Shaping a nanobody against a bacterial DUF3024 protein

The surface this nanobody covered on its target, a bacterial DUF3024 domain-containing protein, was a largely hydrophobic patch of beta strands bordered by loops and the start of a helix.

Target sequence: MLHQVNLSFKIRGNSVTIFENRAPWHEGIKERTSMKIAQFRYDEKSGKWRLHYPDRNERWHEYWDMEPTKRIGKILAEIDDDPTGIFWG

Starting nanobody: QVQLVESGGGLVQAGGSLRLSCAASGRTSSIIFMGWFRQAPGKEREFVAVVLWSSGLTDYAHSVKGRFTISRDNAKNTVYLQMNSLKPEDTAVYYCAVVSDDVGGPFWSYWGQGTQVTVSS

This is the structural model for those sequences.
Amino acid sequence: MLHQVNLSFKIRGNSVTIFENRAPWHEGIKERTSMKIAQFRYDEKSGKWRLHYPDRNERWHEYWDMEPTKRIGKILAEIDDDPTGIFWG
Amino acid sequence: QVQLVESGGGLVQAGGSLRLSCAASGRTSSIIFMGWFRQAPGKEREFVAVVLWSSGLTDYAHSVKGRFTISRDNAKNTVYLQMNSLKPEDTAVYYCAVVSDDVGGPFWSYWGQGTQVTVSS
Repeated sequence: MLHQVNLSFKIRGNSVTIFENRAPWHEGIKERTSMKIAQFRYDEKSGKWRLHYPDRNERWHEYWDMEPTKRIGKILAEIDDDPTGIFWG
Repeated sequence: QVQLVESGGGLVQAGGSLRLSCAASGRTSSIIFMGWFRQAPGKEREFVAVVLWSSGLTDYAHSVKGRFTISRDNAKNTVYLQMNSLKPEDTAVYYCAVVSDDVGGPFWSYWGQGTQVTVSS
């Protein structure tokens, strides 16, 4: 999933957001459509990352199937494996 | 622990190009992101570019997009910053930084000592 060619990410402060970009086909379209996939936020006081998923209104909710973790690699693996289907459907 | 060594800085005329390198050593298997920041005299350190180590996906500050390209060599644990169309405003100390999976603490957990880039008009 994280190796899909239509992915991008953005780092803002202590958060990382993953997007799936869908290029509109022709007809004068100038921008790609970006869908929010996942966000993980780093809490400096605890030193842990919290994974979030978007609802249908693009609001972020904590991903309860995983405890906050100091290991960002575990978060990336959870997004990639997607055991609940909440990130990729 | 990850140690970072930058190289490639120098003096260049406006419009010119430089390529920076940053070699990582130590516990490099835990690297998640590798990137570049810069700090000009009297200014705060600012983000320049980043690569997600596992996939090669990148992001850039608006001020450098289209002129700078970050790339990686996973076999050498090295990240590069190709800087084209350099402007005097790009003059700064450039720092390599790593987000690592092996620590708690600050998001950007390891930093190099920096390499000076000076762009003359």

Every structure and binding verdict here came from computation, not experiment. Residues are numbered sequentially along each chain, without an antibody numbering scheme. Mutations were always in the nanobody, and each round was built on and compared with the best design so far.

Round 1. L57V shortened a CDR2 leucine that rested against the target's L7 and F9. The calculation strongly disfavored it and found no reliable binding pose. Leucine's extra reach may have mattered on this strand, though there were no contacts to confirm it.

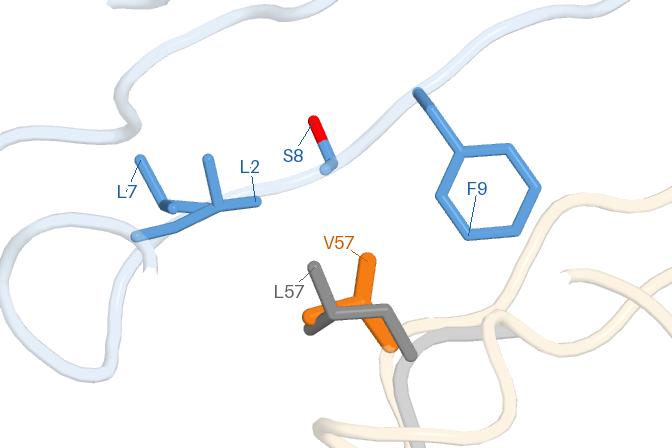
L57V near target L7 and F9, with the old side chain in gray, the new one in orange and target residues in blue. Each close-up shows one of several predicted models, with close polar atoms joined by dashes; the discussion ignores those that don't recur across predictions.

Round 2. F33Y/W108I changed a CDR1 ring that lay against target F9, I11 and V16, and a CDR3 tryptophan that grazed I11. The pair was predicted to weaken binding greatly, and again no dependable pose emerged. Burying a hydroxyl among hydrophobic side chains could have been costly, but neither mutation was tested alone.

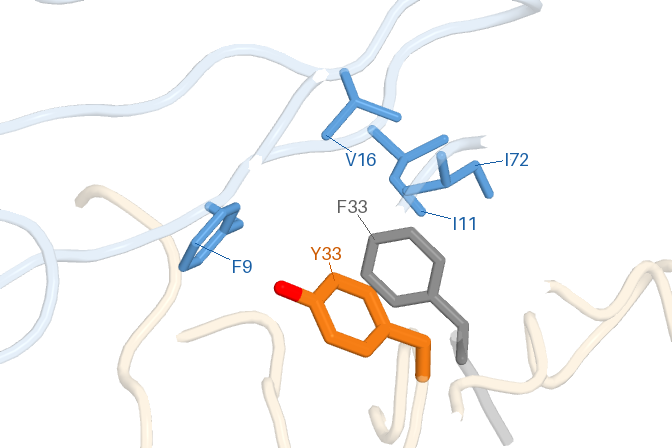
F33Y with target F9, I11, V16 and I72.

Round 3. V50A/W53V shrank two CDR2 residues: V50 pressed against target F9 and I11, while W53 had no lasting contact. The calculation favored the pair, and it was carried forward. A50 only brushed F9 and I11, and V53 stayed clear. The binder's D59 gained a hydrogen bond to the I11 backbone, while its D101 lost a salt bridge to target R71. Less bulk may have let CDR2 settle against the strand, although either mutation could have been responsible.

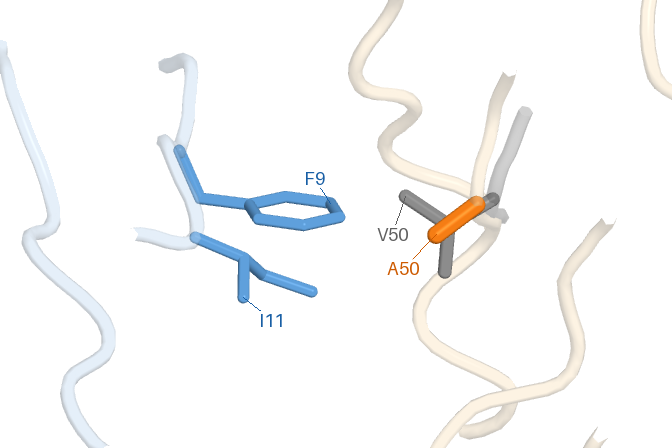
V50A beside target F9 and I11.

Round 4. L57V/P106R again trimmed the leucine over target L7 and F9, and replaced a CDR3 proline lightly touching Y42 and E44. By the model, this design was far less likely to bind. V57 contacted L7, S8 and F9, while R106 only skimmed Y42. These contacts did not explain the drop, but round 1 made the valine a suspect.

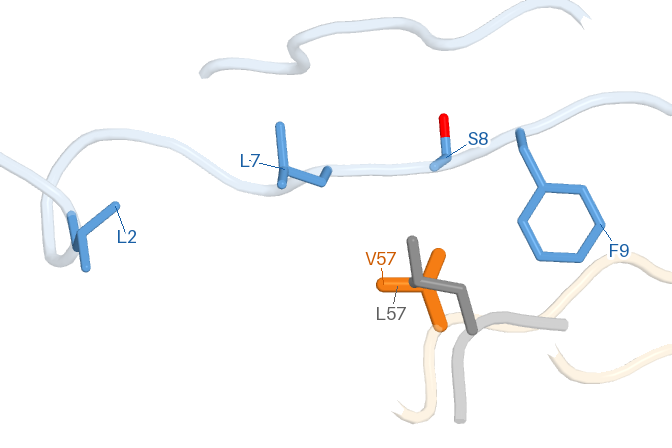
L57V alongside target L2, L7, S8 and F9.

Round 5. V103A cut back a CDR3 valine that just reached target Y42. Predicted binding was essentially unchanged, and the mutation was set aside. A103 made no persistent contact, and the binder's D101 regained its salt bridge to R71, suggesting that neither the valine nor that bridge counted for much.

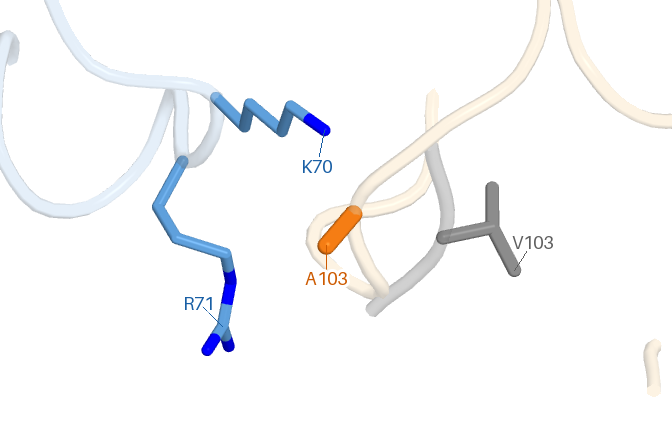
V103A near target K70 and R71, with the old binder laid onto the new pose.

Round 6. F33Y/A50V/G105Y enlarged three residues. F33 contacted target F9, I11 and V16, A50 grazed F9 and I11, and the G105 backbone hydrogen-bonded to Y42. The trio was predicted to destabilize the complex severely. Y105 met Y42 and W49 and hydrogen-bonded to N14, but the pose shifted. Y33 and V50 rested only on F9, which the binder's L52, L57 and D59 all left. The added bulk probably pushed CDR2 off the strand.

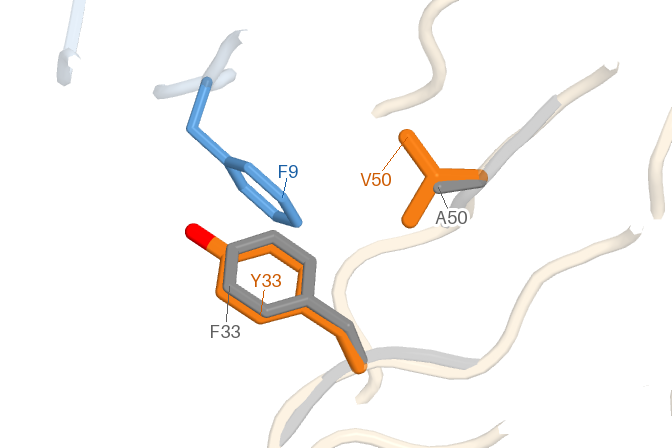
F33Y and A50V around target F9, with the old binder laid onto the new pose.

Round 7. D59Q/D101A removed two negative charges. D59 lay against target F9 and K10, with a salt bridge to K10 and a hydrogen bond to the I11 backbone. D101 sat against R71 and I72 and bonded to the I72 backbone. The calculation heavily disfavored the result. Q59 kept its hydrogen bond but lost the salt bridge, and A101 only brushed K70, R71 and I72. Either lost polar interaction could have been the cause.

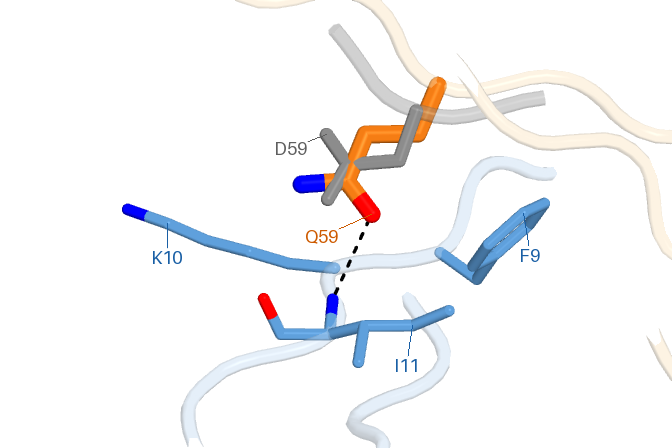
D59Q with target F9, K10 and I11.

Round 8. S55A/V99K/V103A changed three residues in glancing contact with target L2, W49 and Y42, respectively. The combination was predicted to strengthen binding and became the best design so far. A55 settled against L2, K99 reached I72, and A103 stayed away from the target. Since V103A alone had been neutral, the gain probably came from the other mutations, perhaps through alanine's methyl group or lysine's long hydrocarbon stem meeting a hydrophobic partner.

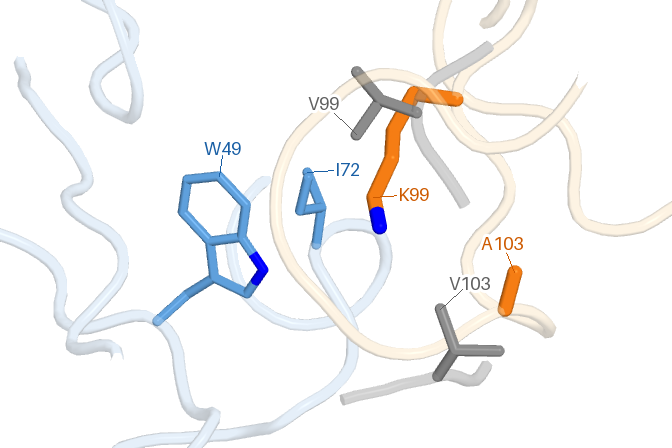
V99K and V103A, shown with target W49 and I72.

Round 9. L57T put a small polar residue in place of the leucine covering target L7 and F9. The model rated it about as likely to bind, and leucine stayed. T57 kept the F9 contact and hydrogen-bonded to the L7 backbone, though the binder's D59 lost its bond to I11. Threonine is shaped much like valine, so its hydroxyl may have made up for the shorter reach.

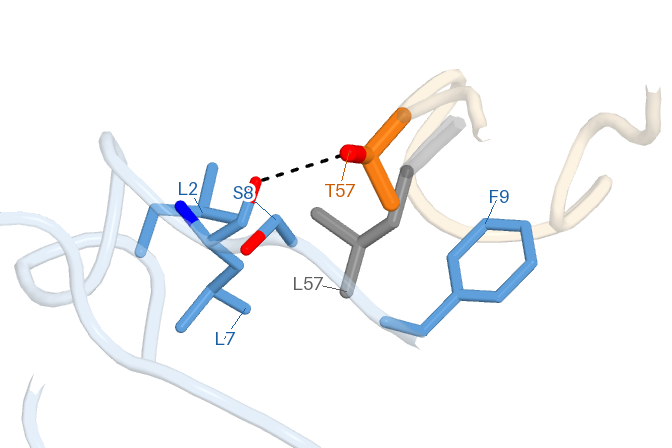
L57T next to target L7, S8 and F9.

Round 10. L57F/T58E/D101N altered the same leucine, a neighbor grazing target F9, and the aspartate that touched R71 and I72 and bonded to the I72 and G73 backbone. Predicted binding weakened sharply. F57 added a contact with L2, E58 still grazed F9, and N101 kept the backbone bonds but not the close fit against I72. The binder's D59 switched its salt bridge from K10 to R12. Losing the charge at 101 was one plausible cause among several.

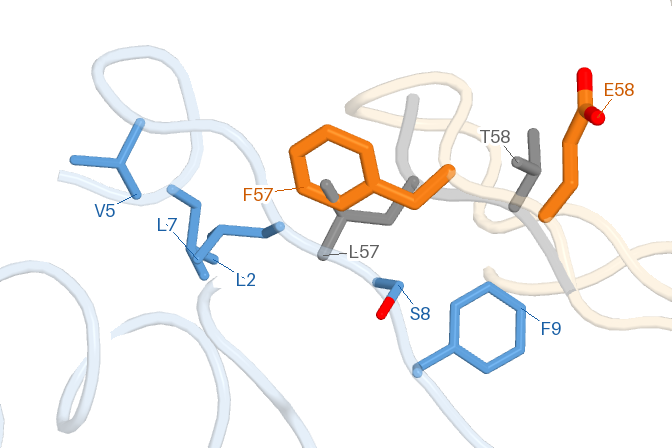
L57F and T58E with target L2, V5, L7, S8 and F9.

Round 11. S54N enlarged a CDR2 serine that skimmed target H3 and L76. It made little difference to the calculation and was not kept. N54 only brushed H3, as suited a position on the rim of the interface.

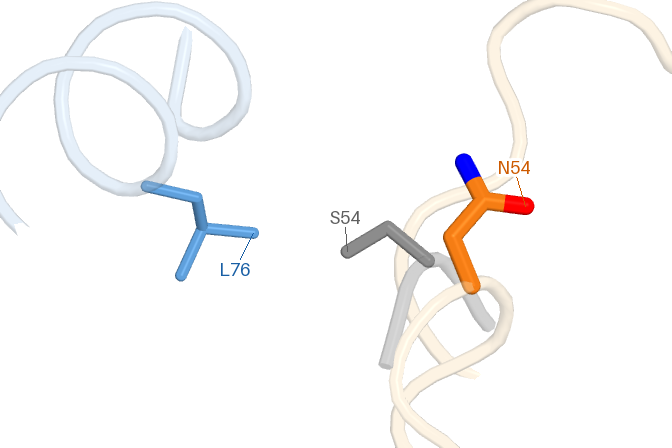
S54N near target L76.

Round 12. L52A/L57I/D102A changed a leucine spanning target F9 and L76, the leucine over L7 and F9, and an aspartate salt-bridged to R71. The complex was predicted to be much less stable. I57 contacted L7, S8 and F9, but A52 lost L76 and A102 only grazed R71. The binder's D59 also lost its salt bridge and hydrogen bond. The losses probably added up, and no single mutation could be blamed.

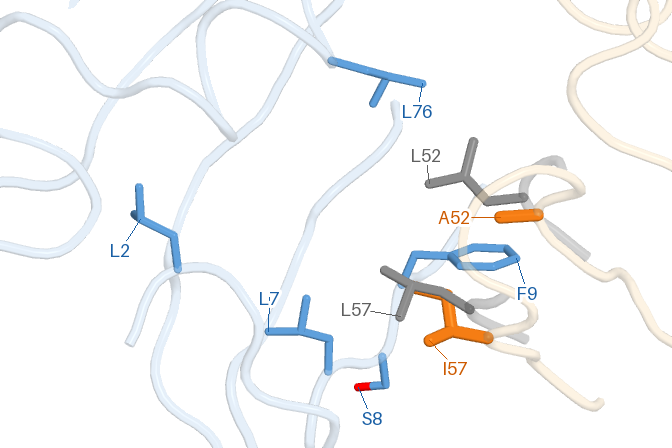
L57I and L52A among target L7, F9 and L76.

Round 13. F107Q replaced a CDR3 ring nestled against target I11, V16 and W49. Predicted binding held roughly level, and phenylalanine was retained. Q107 made no lasting contact, but the binder's P106 now lay against W49, which may have offset the loss.

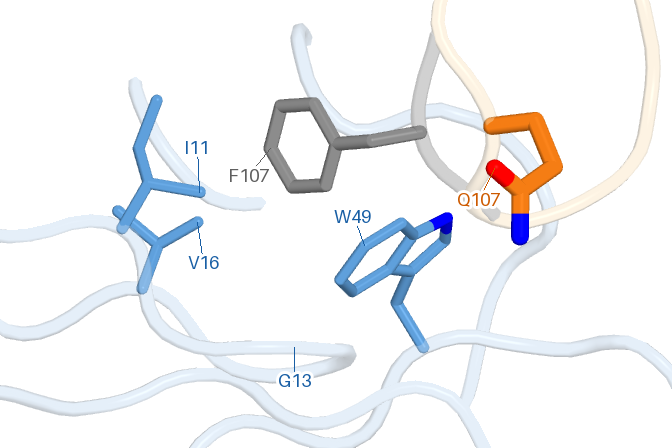
F107Q with target I11, G13, V16 and W49.

Round 14. D101S shortened the aspartate that sat against target R71 and I72 and hydrogen-bonded to the I72 and G73 backbone. This single mutation was strongly disfavored by the calculation. S101 lost those contacts and merely brushed K70. I72 and G73 begin a helix, where exposed backbone NH groups welcome a negative charge. Aspartate probably capped that helix, which would also fit the poor results with alanine and asparagine.

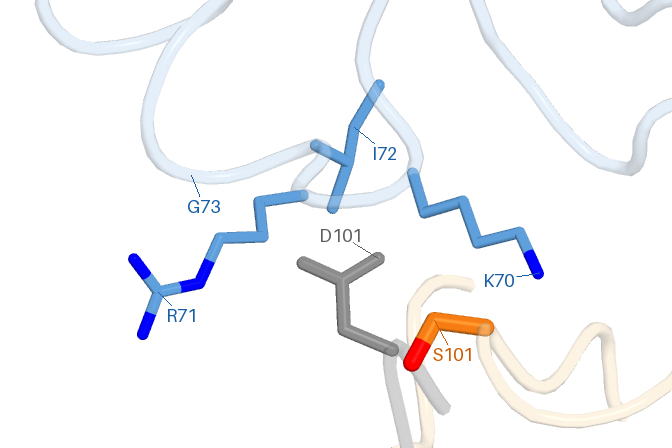
D101S by target K70, R71, I72 and G73.

Round 15. S54T/P106L changed the serine skimming target H3 and L76 and a proline that now rested on Y42. By the model, the pair was less likely to bind. T54 only grazed L76, and L106 lightly touched Y42 and E44. Position 54 had tolerated asparagine, so losing proline's fit and rigidity was the likelier, though unproven, cause.

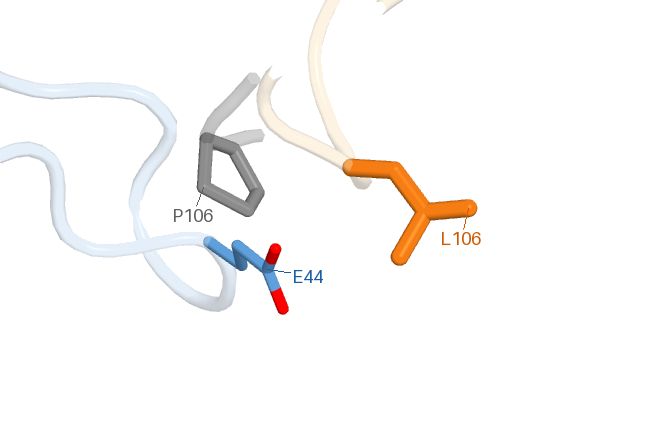
P106L near target E44, with the old binder laid onto the new pose.

Round 16. G104P replaced a CDR3 glycine that had no stable contact with the target. It was predicted to stabilize the complex and was kept. P104 lay against target K70, and the backbone of the binder's G105 gained a hydrogen bond to W49. Proline may have both added contact surface and held the flexible loop in a useful shape.

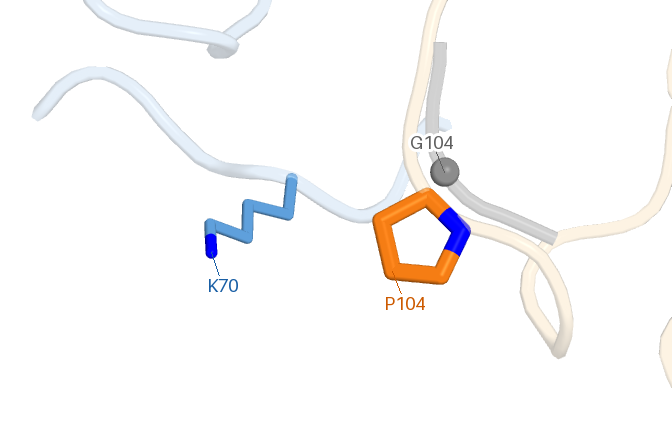
G104P beside target K70.

The best design overall carried V50A/W53V/S55A/V99K/V103A/G104P. It had a confidently modelled interface and was predicted to bind far better than the starting nanobody.

Final nanobody: QVQLVESGGGLVQAGGSLRLSCAASGRTSSIIFMGWFRQAPGKEREFVAAVLVSAGLTDYAHSVKGRFTISRDNAKNTVYLQMNSLKPEDTAVYYCAVKSDDAPGPFWSYWGQGTQVTVSS

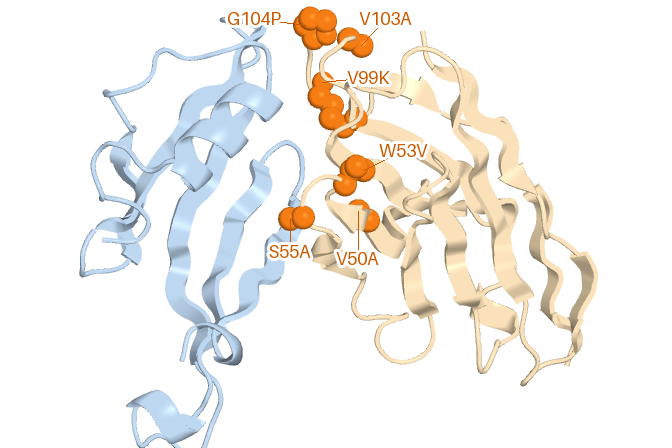
The final complex, with the target in pale blue, the binder in pale orange and side chains that differ from the start as orange spheres.

On this target, the predictions favored hydrophobic cover over the strands and well-placed acidic residues at their edges. The binder's F33, L52 and L57 surrounded target F9, with a small alanine at 50, while its D59 paired with target K10 and the I11 backbone. At the helix, the clearest preference was for aspartate at binder position 101, with I32 and K99 flanking target I72. Prolines at binder positions 104 and 106 appeared to suit CDR3.

The calculation tolerated threonine at binder position 57, asparagine at 54, alanine at 103 and glutamine at 107. It argued against valine at 57 and against giving up the aspartate at 101. Tyrosine at 33, replacing P106, and trimming L52 or neutralizing D59 or D102 also looked risky, though these were only tested alongside other mutations.